Substitutions in an antibody Fv against a TfoX C-terminal domain-containing protein

The starting design was an antibody Fv set against a largely helical surface of a TfoX C-terminal domain-containing protein from Aliikangiella, possibly represented by a single domain. No binding was measured; all structures and outcomes were computed by a prediction model.

Target: MQCSKTPIIQCRNLGPVSAKQLANYGIKTLGELIETGAIEIFVSIAEKSNKQPSFNLLYAMLGAIENKHWTEYKKQKGELALIVESQLELRQLQKKNSCF

Starting design: VH: QVQLVQSGAEVKKPGASVKVSCKASGYNFNSYFISWVRQAPGQGIEWMGWILPFFGITNYAQKVQGRVTMTTDRSTSTAYMDLRSLRSDDTAVYYCARAQLIVRDGKLSPYSMNVWGQGTTVTVSS VL: DVVMTQSPLSLPVTLGQPASISCRSSQSVLSSGGNNYLNWFQQRPGQSPRRLIYKASNQASGVPDRFSGSGSGTDFTLKISRVEAEDVGFYYCMQNLQSPYTFGGGTKVEIK

The predicted pose of the binder on its target:
Amino acid sequence: MQCSKTPIIQCRNLGPVSAKQLANYGIKTLGELIETGAIEIFVSIAEKSNKQPSFNLLYAMLGAIENKHWTEYKKQKGELALIVESQLELRQLQKKNSCF
Amino acid sequence: QVQLVQSGAEVKKPGASVKVSCKASGYNFNSYFISWVRQAPGQGIEWMGWILPFFGITNYAQKVQGRVTMTTDRSTSTAYMDLRSLRSDDTAVYYCARAQLIVRDGKLSPYSMNVWGQGTTVTVSS
Amino acid sequence: DVVMTQSPLSLPVTLGQPASISCRSSQSVLSSGGNNYLNWFQQRPGQSPRRLIYKASNQASGVPDRFSGSGSGTDFTLKISRVEAEDVGFYYCMQNLQSPYTFGGGTKVEIK
Repeated sequence: MQCSKTPIIQCRNLGPVSAKQLANYGIKTLGELIETGAIEIFVSIAEKSNKQPSFNLLYAMLGAIENKHWTEYKKQKGELALIVESQLELRQLQKKNSCF
Repeated sequence: QVQLVQSGAEVKKPGASVKVSCKASGYNFNSYFISWVRQAPGQGIEWMGWILPFFGITNYAQKVQGRVTMTTDRSTSTAYMDLRSLRSDDTAVYYCARAQLIVRDGKLSPYSMNVWGQGTTVTVSS
Repeated sequence: DVVMTQSPLSLPVTLGQPASISCRSSQSVLSSGGNNYLNWFQQRPGQSPRRLIYKASNQASGVPDRFSGSGSGTDFTLKISRVEAEDVGFYYCMQNLQSPYTFGGGTKVEIK
């Protein structure tokens, strides 16, 4: 049974590299990952780095939340990609409007 | 910061329809489900359904199936619940709530209800 | 449908004393991943519900440490270690493993 205080480095599918990457976005524990949401984190990383991270990271986060191996999420790539793309497009539109 | 603001109270006659709005702010609207529940006066809480905004995918409780339509307007980050053919036993406070997106059993699924709107009182009377 | 049964329905408590609320589901809410899809909500008088506990035992952000959850499968408990005046209101468990998502009937906590 996973606890909300579990450090990211100890979560399923996640290790030292992922832990550092998530920590840069304020995500240090499983509870913070769950409460923020995997897609929200992924989109934030993509936006701030101007480069989309590997979908393996998204799968790893989804699996950590549900205690499942990240490879189980590959079948949802199409749906997940559409959500990610739609949110990135919305953020770009909001940036243009906020310059006003 | 994360906030769901619902439309104001409604008084309706039996047979009419009501459309409750739920405006979201402070988060990525397309990345979360919106669930709708209701609470009759002095009663517990009854789940009505959920919608995933981007795809428009819905799941309705059997009790309201055929009378409810849940929609979203992504440009205004607003969810809507339209309940038709109102009856007196539809009198309740209606809440929207944000649910996180998970993947379970090969499907995009809502998880929990972590942020709630303030509620919209709908009164159905002659 | 998964039926959620709460007890007691009414719980008069003394300030500073512990309180305990039971929730039993008619079917297991434990996922294959080992997560219990059981939530606890607080509804203060005149307010909308607020999440206290998710995954049976995890305290939601901003919730005081005096609230804790336990249990697995079909039997769950919400505990308040030391009741404060602001804890008055209704408490609901909810399962979200299986559609339709279902709530317990509620427990009214009030100060003696």

Numbering runs sequentially along each chain, not by an antibody convention. Heavy-chain CDR-H1 lay against target Ile39, Glu40 and Gln87, CDR-H2 covered Glu79, Leu82 and Ile83, and CDR-H3 reached Glu66, Tyr73 and Gln76. The light chain met target Ser4, Ile34, Glu35 and the stretch from Ile65 to Lys68. Each candidate was made from the template, the best design up to that point, and compared with it.

Candidate 1. Light-chain p.Gly33Ala altered a CDR-L1 residue whose backbone hydrogen-bonded to target Asn67. The variant was predicted to bind far less strongly than the template, which was kept. No reliable placement on the target emerged. Glycine may have allowed a backbone conformation or close approach that even a methyl group obstructed.

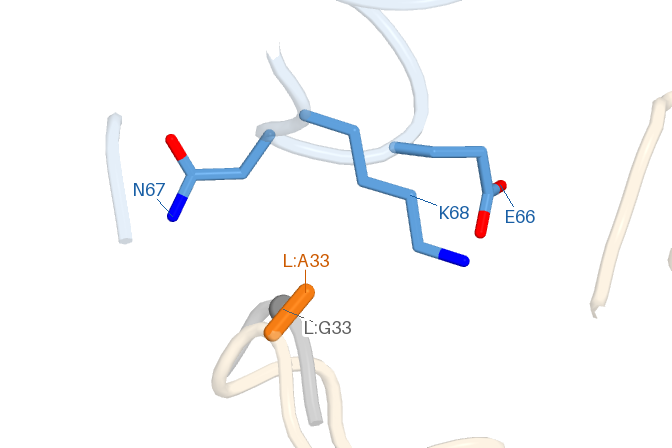
Light-chain p.Gly33Ala near target Glu66, Asn67 and Lys68, with the old side chain gray, the new one orange and target residues blue. Here and below, any dashes link polar atoms that lie close in one sampled model; the text goes by what most predictions agree on, which may be fewer bonds.

Candidate 2. In heavy-chain p.Ser31Leu/p.Gly106Asp, the serine had rested on target Ile39, and the glycine backbone had bonded to Gln76. Predicted affinity was raised, and this became the template. Leu31 extended over target Ile39, Glu40 and Gln87, while Asp106 kept the backbone bond and added a salt bridge to Lys75. Heavy-chain Phe54 and Val103 gained packing, although Asn28 lost some contacts. Greater burial and charge pairing could both have helped.

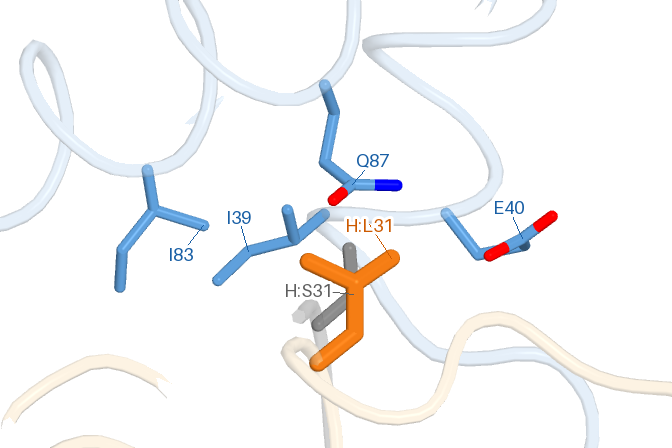
Heavy-chain p.Ser31Leu with target Ile39, Glu40, Ile83 and Gln87.

Candidate 3. Light-chain p.Gly33Arg/p.Tyr37Met replaced the glycine at target Asn67 and a tyrosine that hydrogen-bonded to Glu66. Modelled affinity decreased sharply, and the template stood. Again the complex could not be placed with confidence. Since alanine alone had done similar damage, loss of the glycine was probably explanation enough.

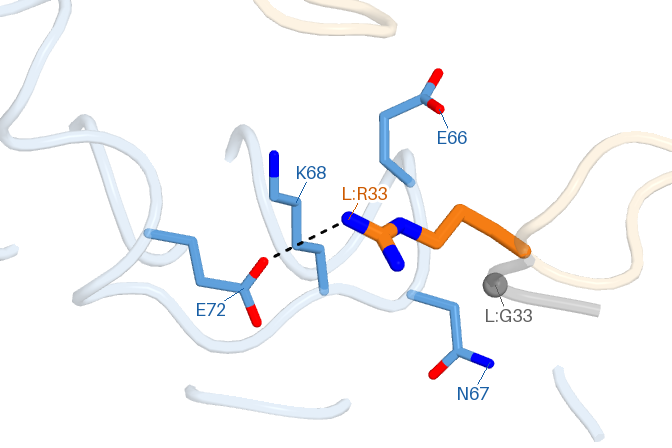
Light-chain p.Gly33Arg with target Glu66, Asn67, Lys68 and Glu72.

Candidate 4. Heavy-chain p.Asn28Ile/p.Gln100Phe/p.Asp106Arg changed residues that had bonded to target Glu40, the Ile34 backbone and Lys75, respectively. The combination was a major predicted setback and was dropped. Ile28 and Phe100 traded hydrogen bonds for packing, Arg106 put a positive charge beside target Lys75, and light-chain Lys55 lost a salt bridge to Glu66. Repulsion and unsatisfied polar groups were plausible causes, but their shares could not be separated.

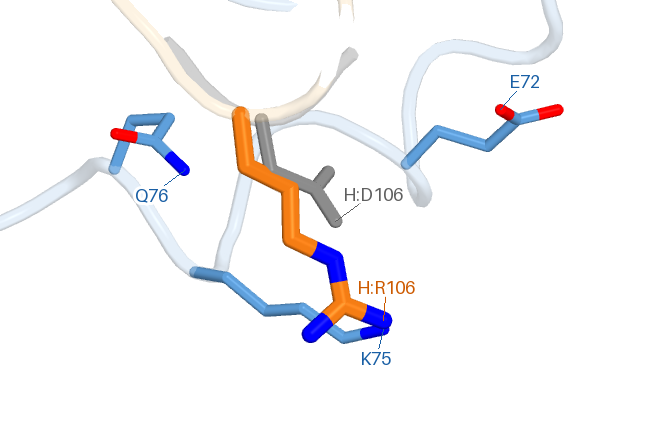
Heavy-chain p.Asp106Arg with target Glu72, Lys75 and Gln76.

Candidate 5. Heavy-chain p.Asp106Gly restored the original residue in place of the aspartate paired with target Lys75. The computed verdict was detrimental, so Asp106 stayed. Glycine retained the backbone bond to target Gln76 but offered Lys75 neither packing nor charge. This isolated a contribution from the aspartate, most likely through its salt bridge.

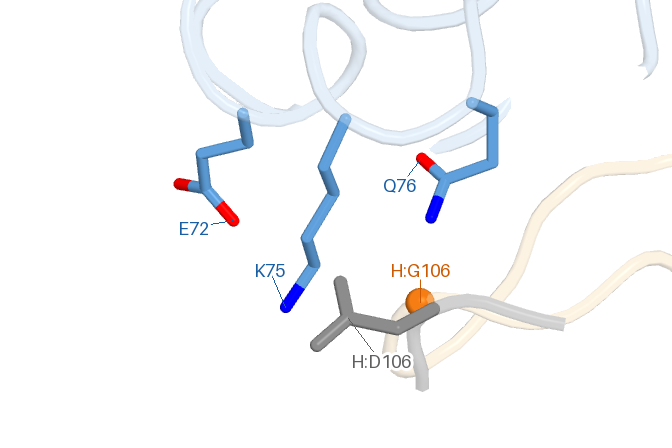
Heavy-chain p.Asp106Gly with target Glu72, Lys75 and Gln76.

Candidate 6. Heavy-chain p.Phe55His/light-chain p.Tyr54Asn exchanged a ring lying on target Glu79, Leu82 and Ile83, and a framework ring lying on Ile34 and Glu35. Per the model, binding moved downward, and neither was retained. His55 only grazed target Glu79, Asn54 hydrogen-bonded to Glu35, and light-chain Asn58 lost its bond to the Ser4 backbone. The new polar contact apparently did not repay what was lost, though neither site could be singled out.

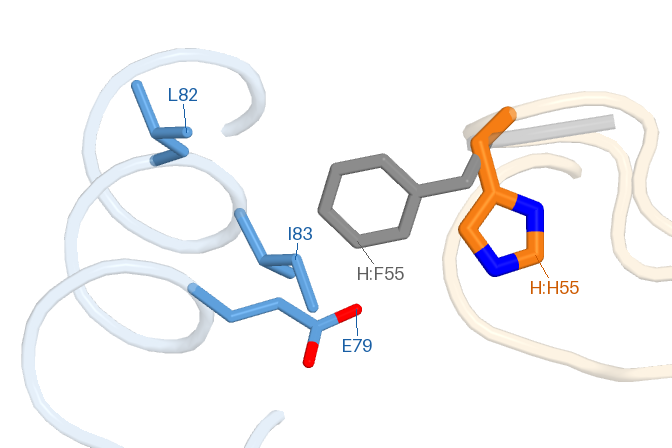
Heavy-chain p.Phe55His with target Glu79, Leu82 and Ile83.

Candidate 7. Heavy-chain p.Asn30Glu concerned a CDR-H1 residue that by then only brushed target Gln87. The variant was expected to bind about as strongly as the template and was not adopted. Glu30 made glancing contact with target Ser86 and Gln87, suggesting a peripheral position. Elsewhere, heavy-chain Gln100 gained packing on Glu35 and light-chain Lys55 lost its salt bridge.

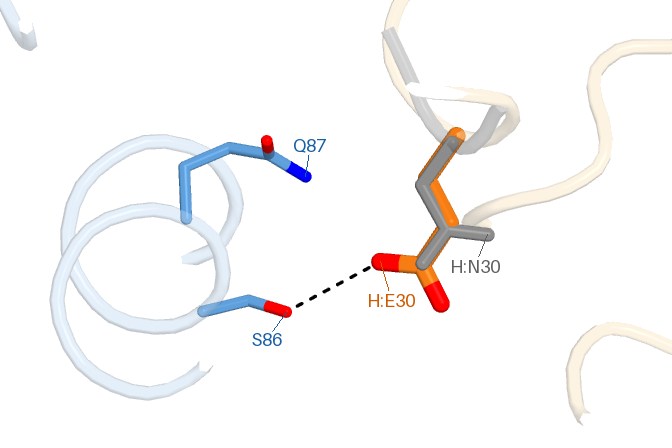
Heavy-chain p.Asn30Glu with target Ser86 and Gln87.

Candidate 8. Heavy-chain p.Asn28Ala shortened a side chain that hydrogen-bonded to target Glu40. Relative to the template, predicted affinity was raised, and the substitution was carried forward. Ala28 scarcely reached target Glu40, Gln87 and Arg91, so the contacts did not explain the gain. A smaller residue may simply have fitted more easily beside heavy-chain Leu31.

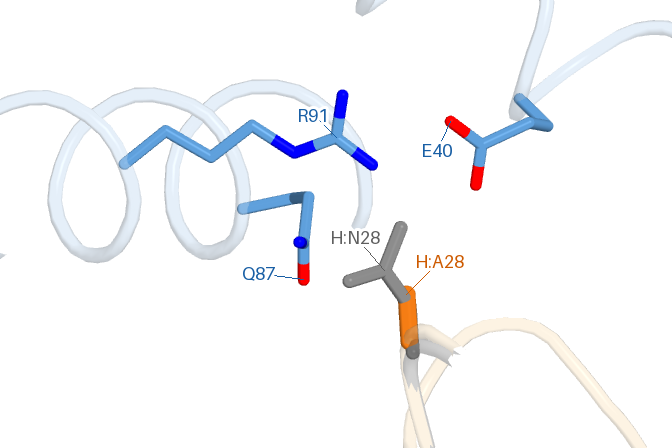
Heavy-chain p.Asn28Ala with target Glu40, Gln87 and Arg91.

Candidate 9. Three substitutions came together in heavy-chain p.Leu52Phe/p.Gln100Asn/light-chain p.Ala60Ser. The leucine had no steady target contact, the glutamine bonded to the backbone of target Ile34 and Glu35, and the alanine skimmed Glu35. Computed affinity increased, and all three entered the template. Phe52 now packed on target Ile83, Asn100 preserved the backbone bonds, and Ser60 remained marginal. The added hydrophobic contact was a plausible source of the gain, but was never tested alone.

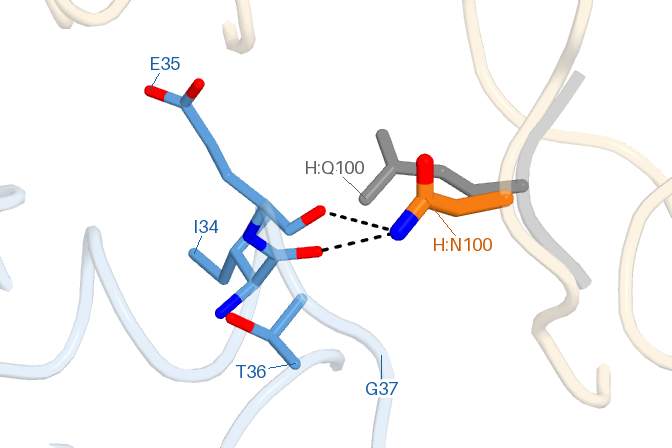
Heavy-chain p.Gln100Asn with target Ile34, Glu35, Thr36 and Gly37.

Candidate 10. Light-chain p.Ser61Lys changed a CDR-L2 residue whose backbone bonded to target Glu35. By prediction it was a wash, and serine stayed. Lysine kept the same bond and formed no salt bridge. An opposite charge nearby apparently offered little without direct pairing.

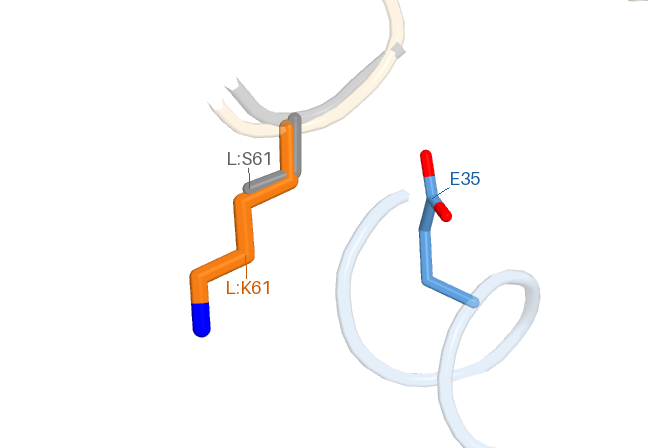
Light-chain p.Ser61Lys with target Glu35.

Candidate 11. In heavy-chain p.Phe54Met/light-chain p.Tyr54Val, the phenylalanine had covered target Leu82, Ile83 and Ser86, and the tyrosine Ile34 and Glu35. The model judged the pair detrimental, and it was discarded. Met54 shifted from target Leu82 toward Gln87, Val54 made no lasting contact, and light-chain Ser61 lost its backbone bond. As in candidate 6, heavy-chain Tyr111 gained packing on target Ile34. The shared decline suggested, without proving, that light-chain Tyr54 mattered.

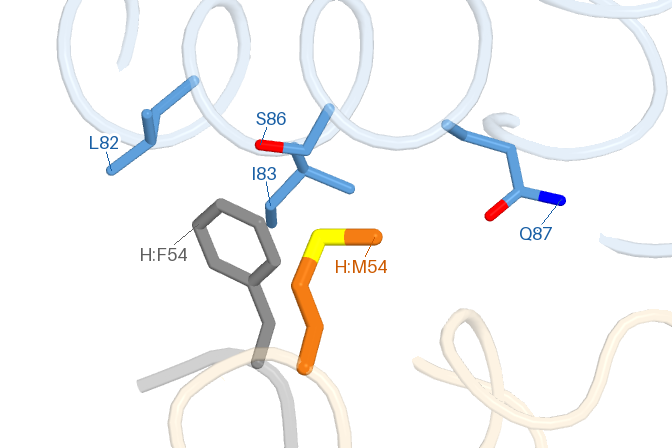
Heavy-chain p.Phe54Met with target Leu82, Ile83, Ser86 and Gln87.

Candidate 12. Heavy-chain p.Ile102Trp/light-chain p.Ser32Thr enlarged an isoleucine packed against target Glu66 and a serine hydrogen-bonded to Lys68. Predicted binding moved downward, leaving the template in place. Trp102 spread over target Ile34, Ile65 and Glu66, and Thr32 kept the bond to Lys68. These contacts gave no clear reason for the decline, although either residue may have been too bulky.

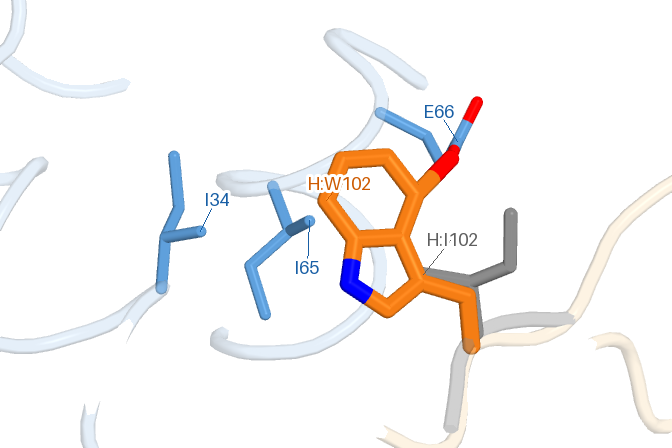
Heavy-chain p.Ile102Trp with target Ile34, Ile65 and Glu66.

Candidate 13. Heavy-chain p.Phe55Ser/light-chain p.Gly34Leu replaced the ring on target Glu79, Leu82 and Ile83, and a glycine in faint contact with Met1. The variant was predicted to bind about as strongly as the template, which was retained. Ser55 lost steady contact with the target, and Leu34 only brushed Asn67. Unless the effects cancelled, Phe55 contributed less than its packing implied, pointing further toward light-chain Tyr54 in candidate 6.

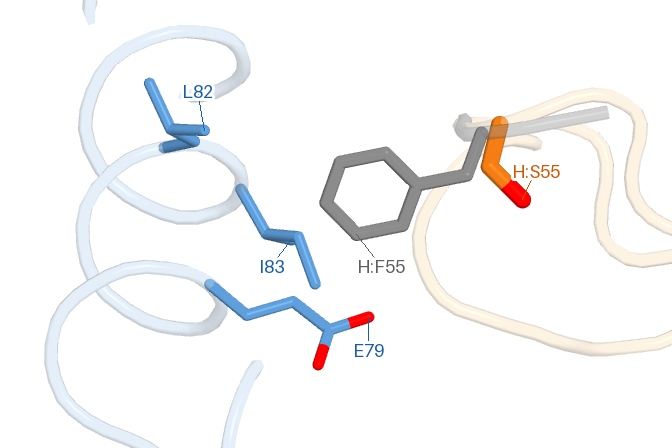
Heavy-chain p.Phe55Ser with target Glu79, Leu82 and Ile83.

Candidate 14. Heavy-chain p.Phe52Val/p.Phe55Tyr/p.Ile102Arg altered both the ring on target Ile83 and its neighbour on Glu79, Leu82 and Ile83, along with the isoleucine on Glu66. Modelled affinity was greatly lowered, and the set was rejected. Val52 no longer held the target, while Tyr55 packed on Glu79 and Ile83 and bonded to the Glu79 backbone. Heavy-chain Arg102 and Arg104 both formed salt bridges to Glu66, but light-chain Asn35 lost its bond to that residue's backbone. Lost packing and crowding around Glu66 may have outweighed the new charge pairs.

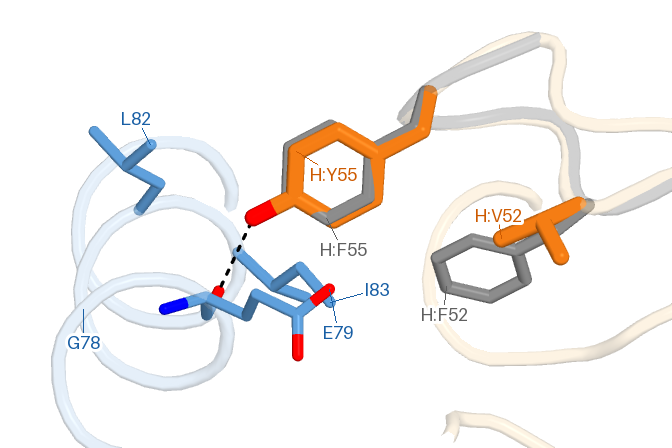
Heavy-chain p.Phe52Val/p.Phe55Tyr with target Gly78, Glu79, Leu82 and Ile83.

Candidate 15. Light-chain p.Tyr37Ser/p.Ser61Asp changed the tyrosine bonded to target Glu66 and the serine whose backbone bonded to Glu35. Predicted affinity was maintained, and the template was unchanged. Both bonds disappeared, but heavy-chain Arg104 paired with target Glu66 and heavy-chain Asn114 bonded to Glu35. These replacement partners may have compensated.

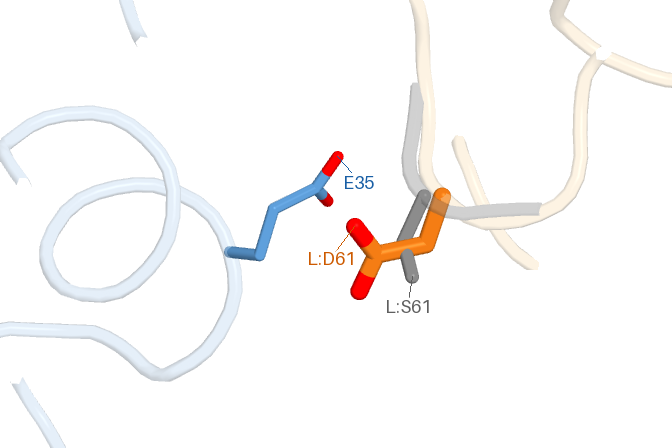
Light-chain p.Ser61Asp with target Glu35.

The best design overall was candidate 9, carrying heavy-chain p.Asn28Ala/p.Ser31Leu/p.Leu52Phe/p.Gln100Asn/p.Gly106Asp and light-chain p.Ala60Ser. Its interface was modelled with confidence, and it was predicted to bind far better than the starting design.

Final design: VH: QVQLVQSGAEVKKPGASVKVSCKASGYAFNLYFISWVRQAPGQGIEWMGWIFPFFGITNYAQKVQGRVTMTTDRSTSTAYMDLRSLRSDDTAVYYCARANLIVRDDKLSPYSMNVWGQGTTVTVSS VL: DVVMTQSPLSLPVTLGQPASISCRSSQSVLSSGGNNYLNWFQQRPGQSPRRLIYKASNQSSGVPDRFSGSGSGTDFTLKISRVEAEDVGFYYCMQNLQSPYTFGGGTKVEIK

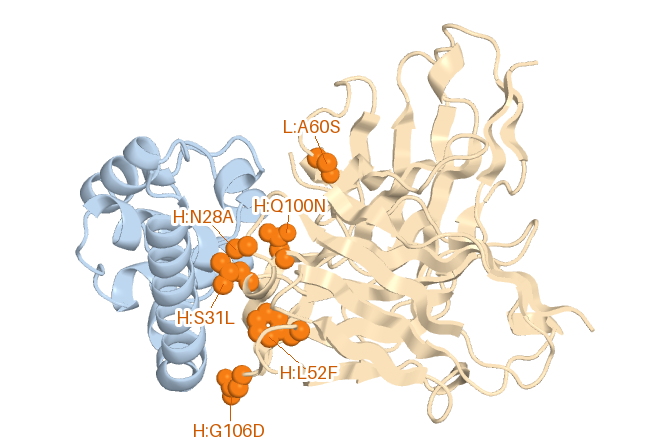
The final complex, with the target pale blue, the binder pale orange and side chains differing from the start as orange spheres.

The predictions most clearly favored glycine at light-chain 33 against target Asn67, aspartate at heavy-chain 106 opposite Lys75, and a small alanine at heavy-chain 28. On evidence from combined substitutions, they also favored leucine at heavy-chain 31 over target Ile39, phenylalanines at heavy-chain 52 and 54 around Ile83, and tyrosine at light-chain 54 over Ile34 and Glu35. The same kind of evidence supported an amide at heavy-chain 100 for the target backbone and a compact isoleucine at heavy-chain 102 beside Glu66. Heavy-chain 30 and 55 and light-chain 34, 37 and 61 appeared more tolerant. The changes to avoid, by prediction, were a side chain at light-chain 33, loss or reversal of the charge facing target Lys75, and probably bulky or basic residues at heavy-chain 102.